# Edits to a nanobody designed against a DUF3168 domain protein

Target, a DUF3168 domain containing protein from Laribacter hongkongensis: MASPEEKLVAAVSPLCAGRLFPDFAPLGTLRPYAIWQQVGGTDVVFVDGDTADQLGVRFQIEVWADTRQQASMLMRQIAATLSAPPVLAESQGGAAARTDDANLRGSMQDFIIWGDA

Starting binder, a nanobody (VHH): QVQLQESGGGLVQAGGSLRLSCKASGIIFSRYYFTWYRQAPGKERELVALIYVGGITFTVDSVKGRFTISRDNVQNTVYLEMNNLKPEDTAVYYCNAHLAGTPDTYWGQGTQVTVSS

Here is the predicted structure of the unmutated complex.
């Protein structure tokens, strides 16, 4: 019933007080926050006939915080939540540390989430 | 020029209901996602609810089940339907528009909601 994007939003948004955004966080967003991007192609699974019933979408998630510890901890929560039921996402590699021009500390990790088309 | 105009605020007794509106002009409405924020005296502005381009919504735990965000793409208006209002919901409520794929954001002037006991 839920799309990959719906599953992402439902699982991740509560962990950052709703501060989950596509592509870019709006200017002035309080920390911590998360962003997502769809990276790579969309997998399609055919079930009876020519129309796909399920999509596997690879999302790159970045979290940004005032400290490395905060960013790392939030990413661990995201990964644990996405990997558990009902989402059962596949994490892709380990989290990578990030820094931006605003002296924020980030963590980045990819996930494959399956859901309805 | 982008303009957001909030309306629907006012004074209401605890347990009452209000519907806030945010009318947007000067934008291609369907390309934006919208957030309602609120700020009570002496407190930081907080995210209350968010509606993405595709219609997926998120509402913070403190108002979940009582507040509903929605959008009308024909009238270029975002709503916040607030039920079972409590004194702690008293705040200035702000509409914020976010152009998907960019950090660009636009704020309304805010509308006061006051909930008396």
């Amino acid at each position: 019933m839920a799309s990959p994007e719906e599953k992402l939003v439902a699982a991740v948004s509560p962990l950052c007080a709703g501060r989950l955004f596509p592509d870019f966080a709006p200017l002035g967003t309080l920390r911590p926050y998360a962003i997502w991007q769809q990276v790579g192609g969309t997998d399609v699974v055919f079930v009876d006939g020519d129309t796909a019933d399920q999509l596997g979408v690879r999302f790159q998630i970045e979290v940004w915080a005032d400290t490395r510890q905060q960013a790392s901890m939030l990413m661990r929560q995201i990964a644990a939540t996405l990997s558990a039921p009902p989402v059962l996402a596949e994490s892709q590699g380990g989290a990578a540390a990030r820094t931006d021009d605003a002296n924020l500390r980030g963590s980045m990790q990819d996930f494959i989430i399956w859901g309805d088309a | 020029q982008v303009q957001l105009q909030e309306s629907g605020g006012g004074l209401v007794q605890a347990g009452g209901s209000l519907r806030l509106s945010c009318k947007a002009s000067g934008i291609i409405f369907s390309r934006y996602y919208f957030t309602w924020y609120r700020q009570a005296p002496g407190k930081e502005r907080e995210l209350v609810a968010l509606i993405y381009v595709g219609g997926i919504t998120f509402t913070v735990d403190s108002v979940k089940g009582r507040f509903t965000i929605s959008r009308d793409n024909v009238q270029n208006t975002v709503y916040l339907e607030m039920n079972n209002l409590k004194p702690e919901d008293t705040a200035v409520y702000y509409c914020n528009a976010h152009l998907a794929g960019t950090p660009d954001t636009y704020w309304g002037q805010g509308t006061q909601v006051t909930v008396s006991s």

The site comprised a helical stretch of the target from Glu5 to Pro14, a short strand from Leu20 to Pro22 with its flanking loops, and Trp36. The starting binder met the helical stretch through CDR2, the strand through CDR1 and CDR2, and the following loop through CDR3. Numbering is sequential along each chain and follows no antibody scheme.

All structures and effects on binding were computational predictions, and none was measured. Each candidate was made from and compared with the best design so far, called the reference.

## 1. Tyr33 and Gly54

The binder received phenylalanine in place of Tyr33 in CDR1 and serine in place of Gly54 in CDR2. Tyr33 had rested against target Phe21 and Pro22, while Gly54 had no consistent partner. The edits were predicted to stabilize the complex, and both were carried forward.

Phe33 kept the same contacts, and Ser54 formed a hydrogen bond to target Glu5. Binder Glu44 and His98 reached target Leu30 and Ala25, respectively, while binder Pro103 lost its packing and backbone bond with target Leu27. Pairing a hydroxyl with an acidic residue plausibly helped, although neither edit was tested alone.

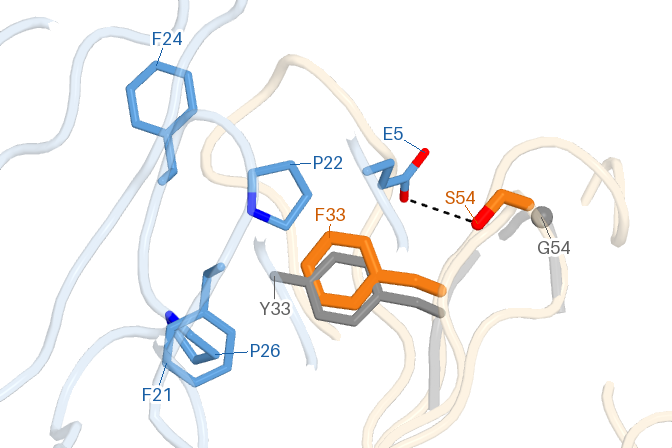
Phenylalanine in place of Tyr33 and serine in place of Gly54 near target Glu5, Phe21 and Pro22, with old side chains gray, new ones orange and target residues blue. Dashes in these pictures mark polar contacts in a single prediction; the text counts only contacts that most of the models share.

## 2. Thr102 and Pro103

This candidate had leucine in place of Thr102 and glycine in place of Pro103, both in CDR3. The threonine had only grazed target Phe24, whereas the proline lay against it. The pair was computed to be strongly unfavorable and was dropped.

No reliable binding geometry emerged. Glycine may have made the loop too flexible, or leucine may have suited its peripheral position poorly.

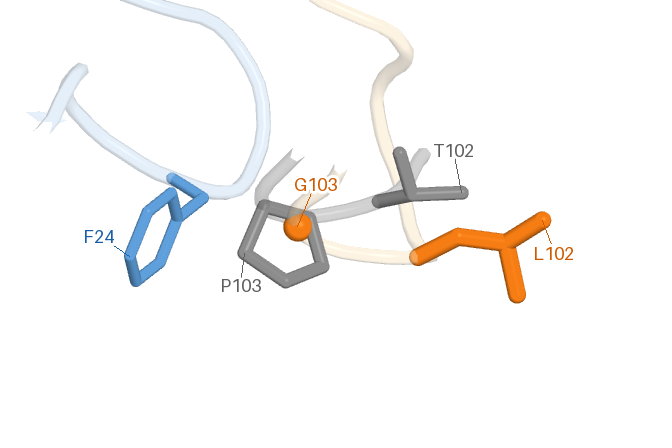
Leucine in place of Thr102 and glycine in place of Pro103 near target Phe24.

## 3. Phe33 and Pro103

The edits were tyrosine in place of Phe33, which touched target Phe21 and Pro22, and arginine in place of Pro103, which touched target Phe24. This binder was predicted to roughly match the reference, which was retained.

Both new residues kept those contacts. Unless opposing effects cancelled, the hydroxyl at position 33 mattered little and proline was not essential at 103.

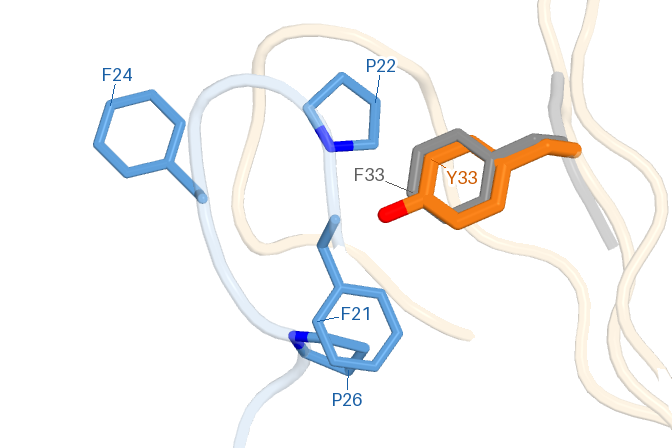
Tyrosine in place of Phe33 near target Phe21, Pro22 and Phe24.

## 4. Tyr52 and Phe58

CDR2 received valine in place of Tyr52 and isoleucine in place of Phe58. Tyr52 had contacted target Val9 and Pro22 and hydrogen bonded to the target's Leu20 backbone. Phe58 had covered target Ser13, Pro14 and Gly18. The modelled hold on the target became far looser, and neither edit was kept.

The binder could not be placed with confidence. Short, branched side chains probably could not span the space that the rings had filled.

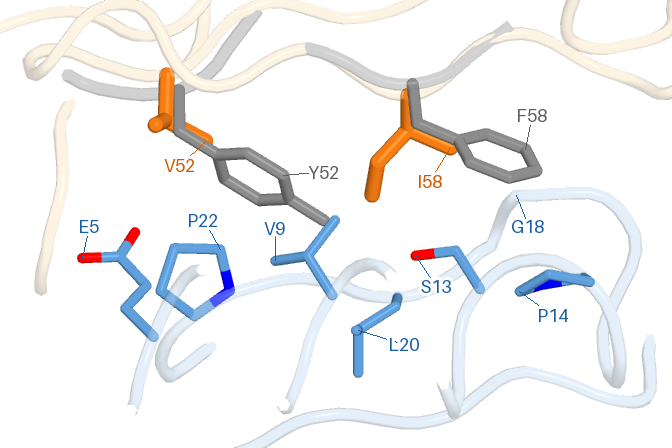
Valine in place of Tyr52 and isoleucine in place of Phe58, overlaid on the reference pose near target Val9, Ser13 and Leu20.

## 5. Ala100 and Thr105

CDR3 received glutamine in place of Ala100, which had no persistent contact, and aspartate in place of Thr105, which touched target Pro26. In short, better binding was predicted, and this candidate became the reference.

Gln100 reached target Pro22, while Asp105 stayed against target Pro26 and hydrogen bonded to the Leu27 backbone. Binder Glu44 lost target Leu30. Glutamine's longer reach or the pairing of a carboxylate with a backbone amide could explain the gain.

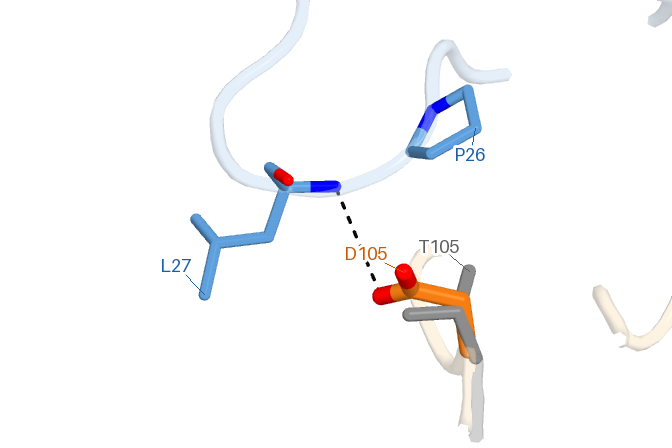
Aspartate in place of Thr105 near target Pro26 and Leu27.

## 6. Gln100 and Asp105

The edits were lysine in place of Gln100, which touched target Pro22, and glutamine in place of Asp105, which engaged target Pro26 and Leu27. They were predicted to destabilize the complex severely and were discarded.

The binder's placement became uncertain. Lost contacts alone seemed an insufficient explanation, since alanine and threonine had been tolerated here. The shift toward positive charge at these positions may have contributed.

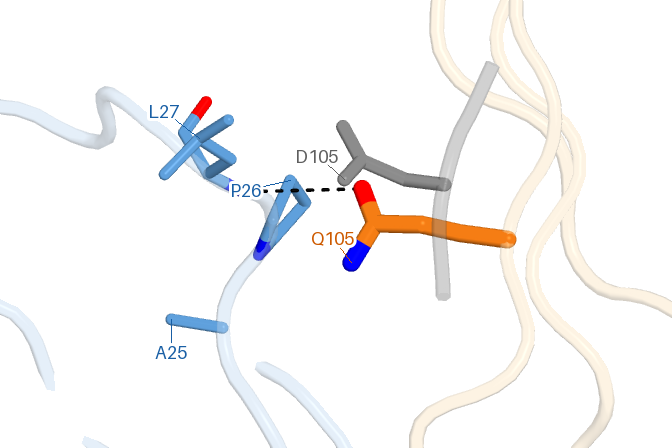
Glutamine in place of Asp105 near target Ala25, Pro26 and Leu27.

## 7. Tyr52

The sole edit was glutamine in place of Tyr52, which lay against target Val9 and Pro22 and bonded to the Leu20 backbone. Its computed effect was highly unfavorable, so the reference stood.

No dependable model of the complex resulted. Glutamine can form hydrogen bonds, but it probably lacked the reach and flat surface needed beside these nonpolar target residues.

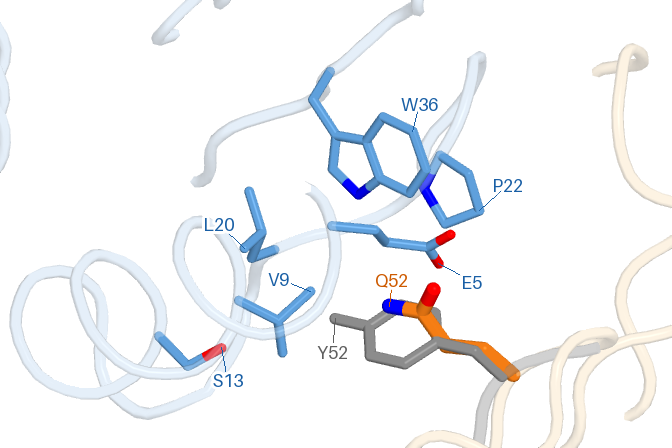
Glutamine in place of Tyr52 near target Val9, Leu20, Pro22 and Trp36.

## 8. Ile56 and Gly101

This candidate had asparagine in place of Ile56 in CDR2 and methionine in place of Gly101 in CDR3. Ile56 had lain along target Glu5, Glu6 and Val9, and the Gly101 backbone had bonded to target Asp23. The binder was predicted to underperform the reference and was set aside.

Asn56 hydrogen bonded to target Glu5 and touched Glu6 but lost Val9. Met101 touched target Asp23 without the backbone bond. The new polar contact apparently did not make up for these losses.

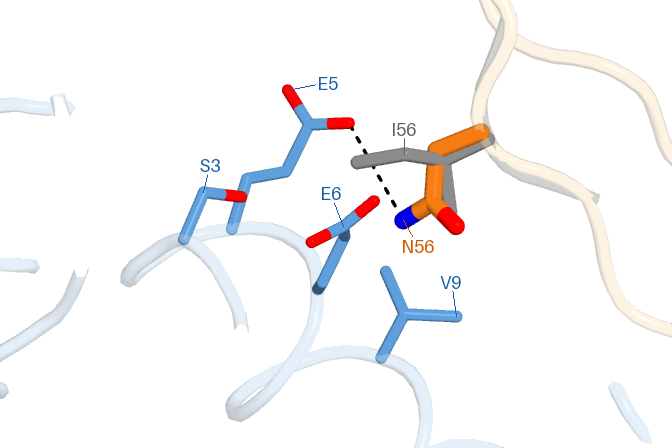
Asparagine in place of Ile56 near target Glu5, Glu6 and Val9.

## 9. Phe33 and Tyr52

The binder received valine in place of Phe33 and glycine in place of Tyr52. Both rings had touched target Pro22, with Phe33 also meeting target Phe21, and Tyr52 target Val9 and Leu20. The predicted hold was much looser, and the edits were rejected.

No convincing bound arrangement was found. Removing both rings presumably stripped away much of the packing around the target strand.

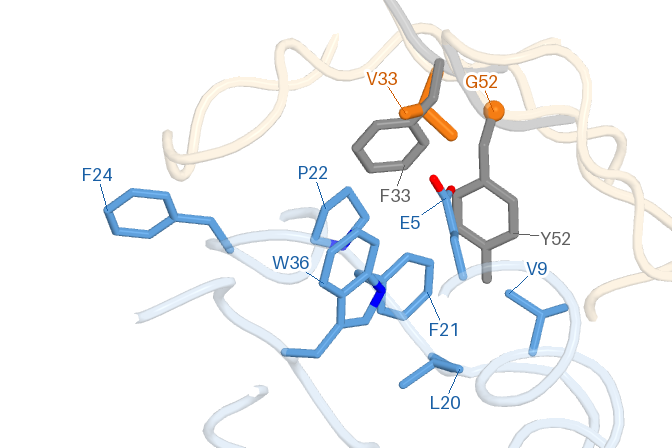
Valine in place of Phe33 and glycine in place of Tyr52, overlaid on the reference pose near target Val9, Phe21 and Pro22.

## 10. Gly101 and Thr102

CDR3 received proline in place of Gly101, whose backbone bonded to target Asp23, and valine in place of Thr102, which brushed target Phe24. In brief, much worse binding was predicted, and neither edit was adopted.

Pro101 touched target Asp23 without that bond, and Val102 remained marginal. Binder His98 and Gln100 gained hydrogen bonds to the target's Phe24 backbone and Asp23, respectively, but binder Leu50 lost target Phe21. Proline's rigidity may have strained the loop, or a nonpolar residue at 102 may have been costly.

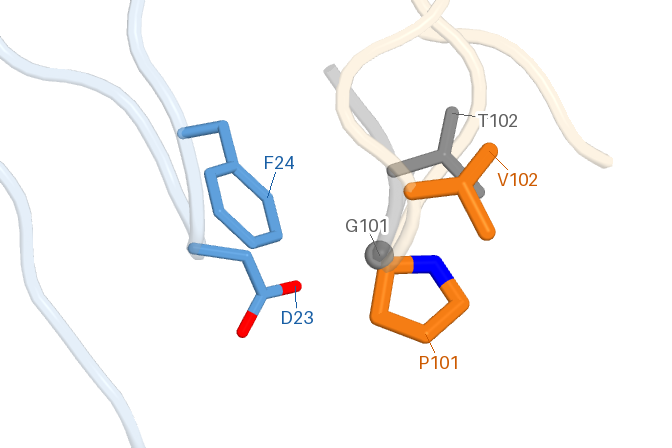
Proline in place of Gly101 and valine in place of Thr102 near target Asp23 and Phe24.

## 11. Phe58 and Gly101

The edits were tyrosine in place of Phe58, which covered target Ser13, Pro14 and Gly18, and arginine in place of Gly101, which bonded to target Asp23. The predicted stability of the complex was about unchanged, and the reference was kept.

Both positions preserved their contacts, probably because tyrosine retained the ring and arginine could offer the same backbone bond. Binder Glu44 regained target Leu30, while binder Gln100 lost target Pro22.

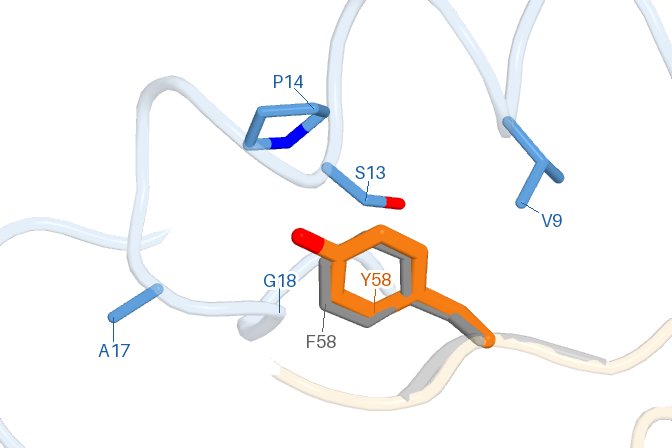
Tyrosine in place of Phe58 near target Ser13, Pro14 and Gly18.

## 12. Leu50

CDR2 received isoleucine in place of Leu50, which rested against target Phe21. The edit was computed to be favorable and was carried forward.

Ile50 still met target Phe21, and framework Glu44 regained target Leu30. Because the two side chains are equal in size, branching nearer the backbone probably improved the fit, although the contacts did not show how.

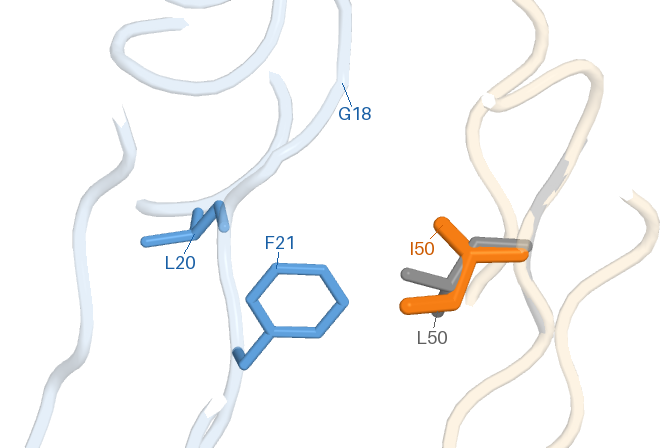
Isoleucine in place of Leu50 near target Gly18, Leu20 and Phe21.

## 13. Tyr52 and Gly101

This candidate had phenylalanine in place of Tyr52 and arginine in place of Gly101. Tyr52 had contacted target Val9, Pro22 and Trp36 and bonded to the Leu20 backbone, while Gly101 had bonded to target Asp23. The binder was predicted to fall far short of the reference and was dropped.

Its position on the target was unresolved. Since Arg101 had been tolerated in candidate 11, loss of the tyrosine hydroxyl and its bond was the likelier cause, though it was not tested alone.

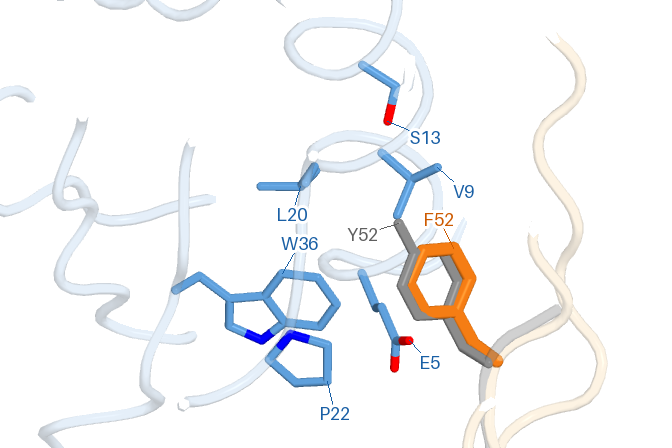
Phenylalanine in place of Tyr52, overlaid on the reference pose near target Val9, Leu20, Pro22 and Trp36.

## 14. Phe58 and Asp105

The edits were leucine in place of Phe58, which covered target Ser13, Pro14 and Gly18, and proline in place of Asp105, which by now touched only target Pro26. They left the modelled hold looser and were not kept.

Leu58 exchanged target Pro14 for Val9, and Pro105 stayed on target Pro26. Binder Pro103 recovered its packing and backbone bond with target Leu27, but binder His98 lost target Phe24 and Ala25, and binder Glu44 lost target Leu30. Either the missing ring or a shifted CDR3 could have been responsible.

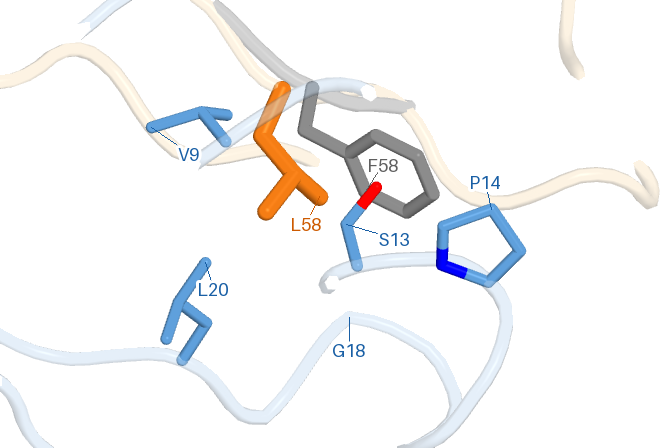
Leucine in place of Phe58 near target Val9, Ser13, Pro14 and Gly18.

## 15. Tyr52

The only edit was arginine in place of Tyr52, which engaged target Val9, Pro22, Trp36 and the Leu20 backbone. Put briefly, far worse binding was expected, and the reference remained.

No trustworthy placement emerged. Arginine is long and donates hydrogen bonds, but its charge and flexibility probably suited these nonpolar surroundings poorly.

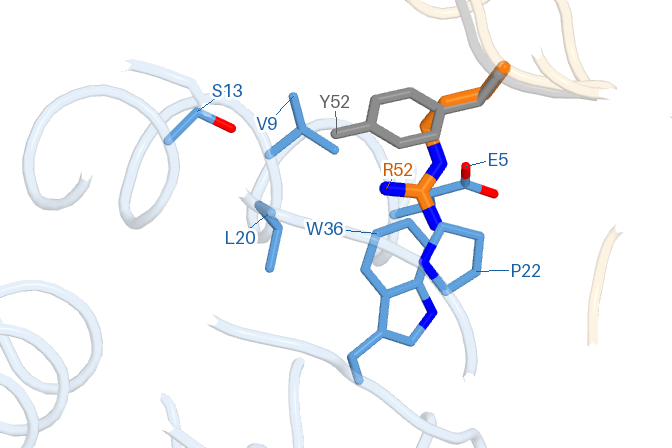
Arginine in place of Tyr52, overlaid on the reference pose near target Val9, Leu20, Pro22 and Trp36.

## 16. Phe33 and Tyr52

The binder received isoleucine in place of Phe33, which touched target Phe21 and Pro22, and asparagine in place of Tyr52, which met target Val9, Leu20, Pro22 and Trp36. The pair was predicted to destabilize the complex greatly and was discarded.

The bound geometry was too uncertain to assign contacts. Asparagine was probably too short to stand in for tyrosine, and any separate cost of Ile33 could not be judged.

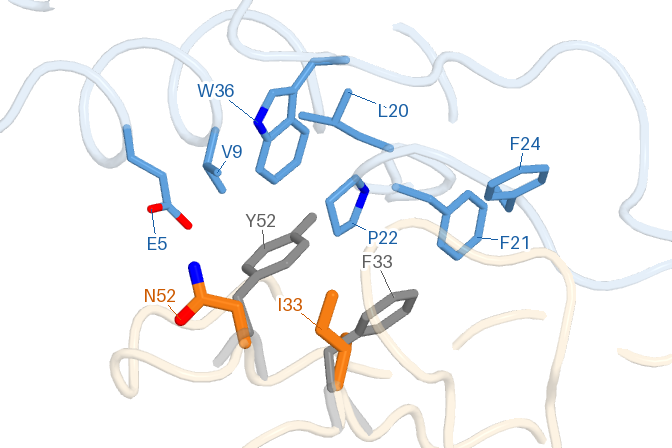
Isoleucine in place of Phe33 and asparagine in place of Tyr52, overlaid on the reference pose near target Leu20, Phe21 and Pro22.

## 17. Phe58 and His98

This candidate had leucine in place of Phe58, which covered target Ser13, Pro14 and Gly18, and phenylalanine in place of His98, a CDR3 residue against target Phe24, Ala25 and Pro26. The computed effect was strongly unfavorable, and neither edit was retained.

Leu58 again traded target Pro14 for Val9, and Phe98 kept histidine's partners. Binder Glu44 and Asp105 lost target Leu30 and Pro26, respectively. The loss exceeded that of candidate 14, suggesting that the larger, nonpolar ring at 98 carried a cost of its own.

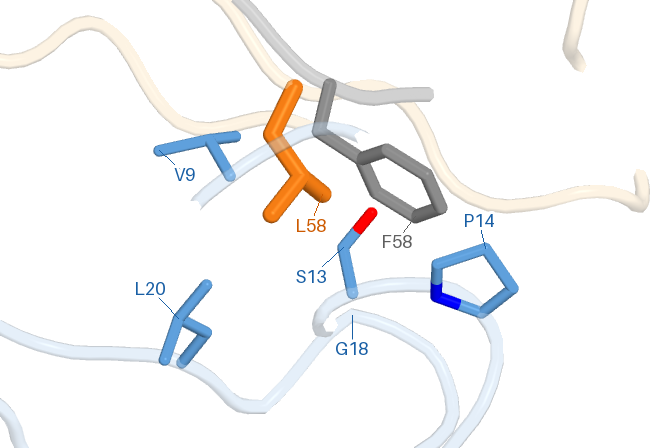
Leucine in place of Phe58 near target Val9, Ser13, Pro14 and Gly18.

## The final design and the target's preferences

Candidate 12 was the best design and was predicted to bind far better than the start. It carried the edits to Phe33, Ile50, Ser54, Gln100 and Asp105.

Final binder: QVQLQESGGGLVQAGGSLRLSCKASGIIFSRYFFTWYRQAPGKERELVAIIYVSGITFTVDSVKGRFTISRDNVQNTVYLEMNNLKPEDTAVYYCNAHLQGTPDDYWGQGTQVTVSS

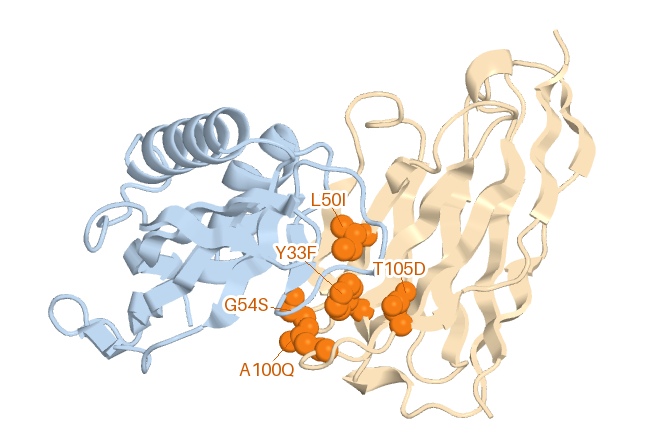
The whole final complex, with the target pale blue, the binder pale orange and side chains that differ from the start as orange spheres.

Above all, the predictions favored tyrosine at binder position 52, with its ring against target Val9, Pro22 and Trp36 and a hydrogen bond to the Leu20 backbone. Every candidate lacking it fared far worse. Around it, they favored nonpolar packing by the binder: phenylalanine or tyrosine at 33 and 58, isoleucine at 50 against target Phe21, and isoleucine at 56 along the target helix.

Elsewhere they favored polar binder residues, namely Ser54 beside target Glu5 and His98, Gln100 and Asp105 along target Pro22 to Pro26, together with a backbone at 101 able to bond to target Asp23. Apart from those at 50 and 52, these preferences rested on paired edits and were less certain.

The predictions argued against replacing the binder's interface rings with smaller side chains, and against pairs that included Asn56, Phe98, Lys100, Pro101, a nonpolar residue at 102 or Gly103. Added hydrogen bonds did not by themselves ensure better predicted binding.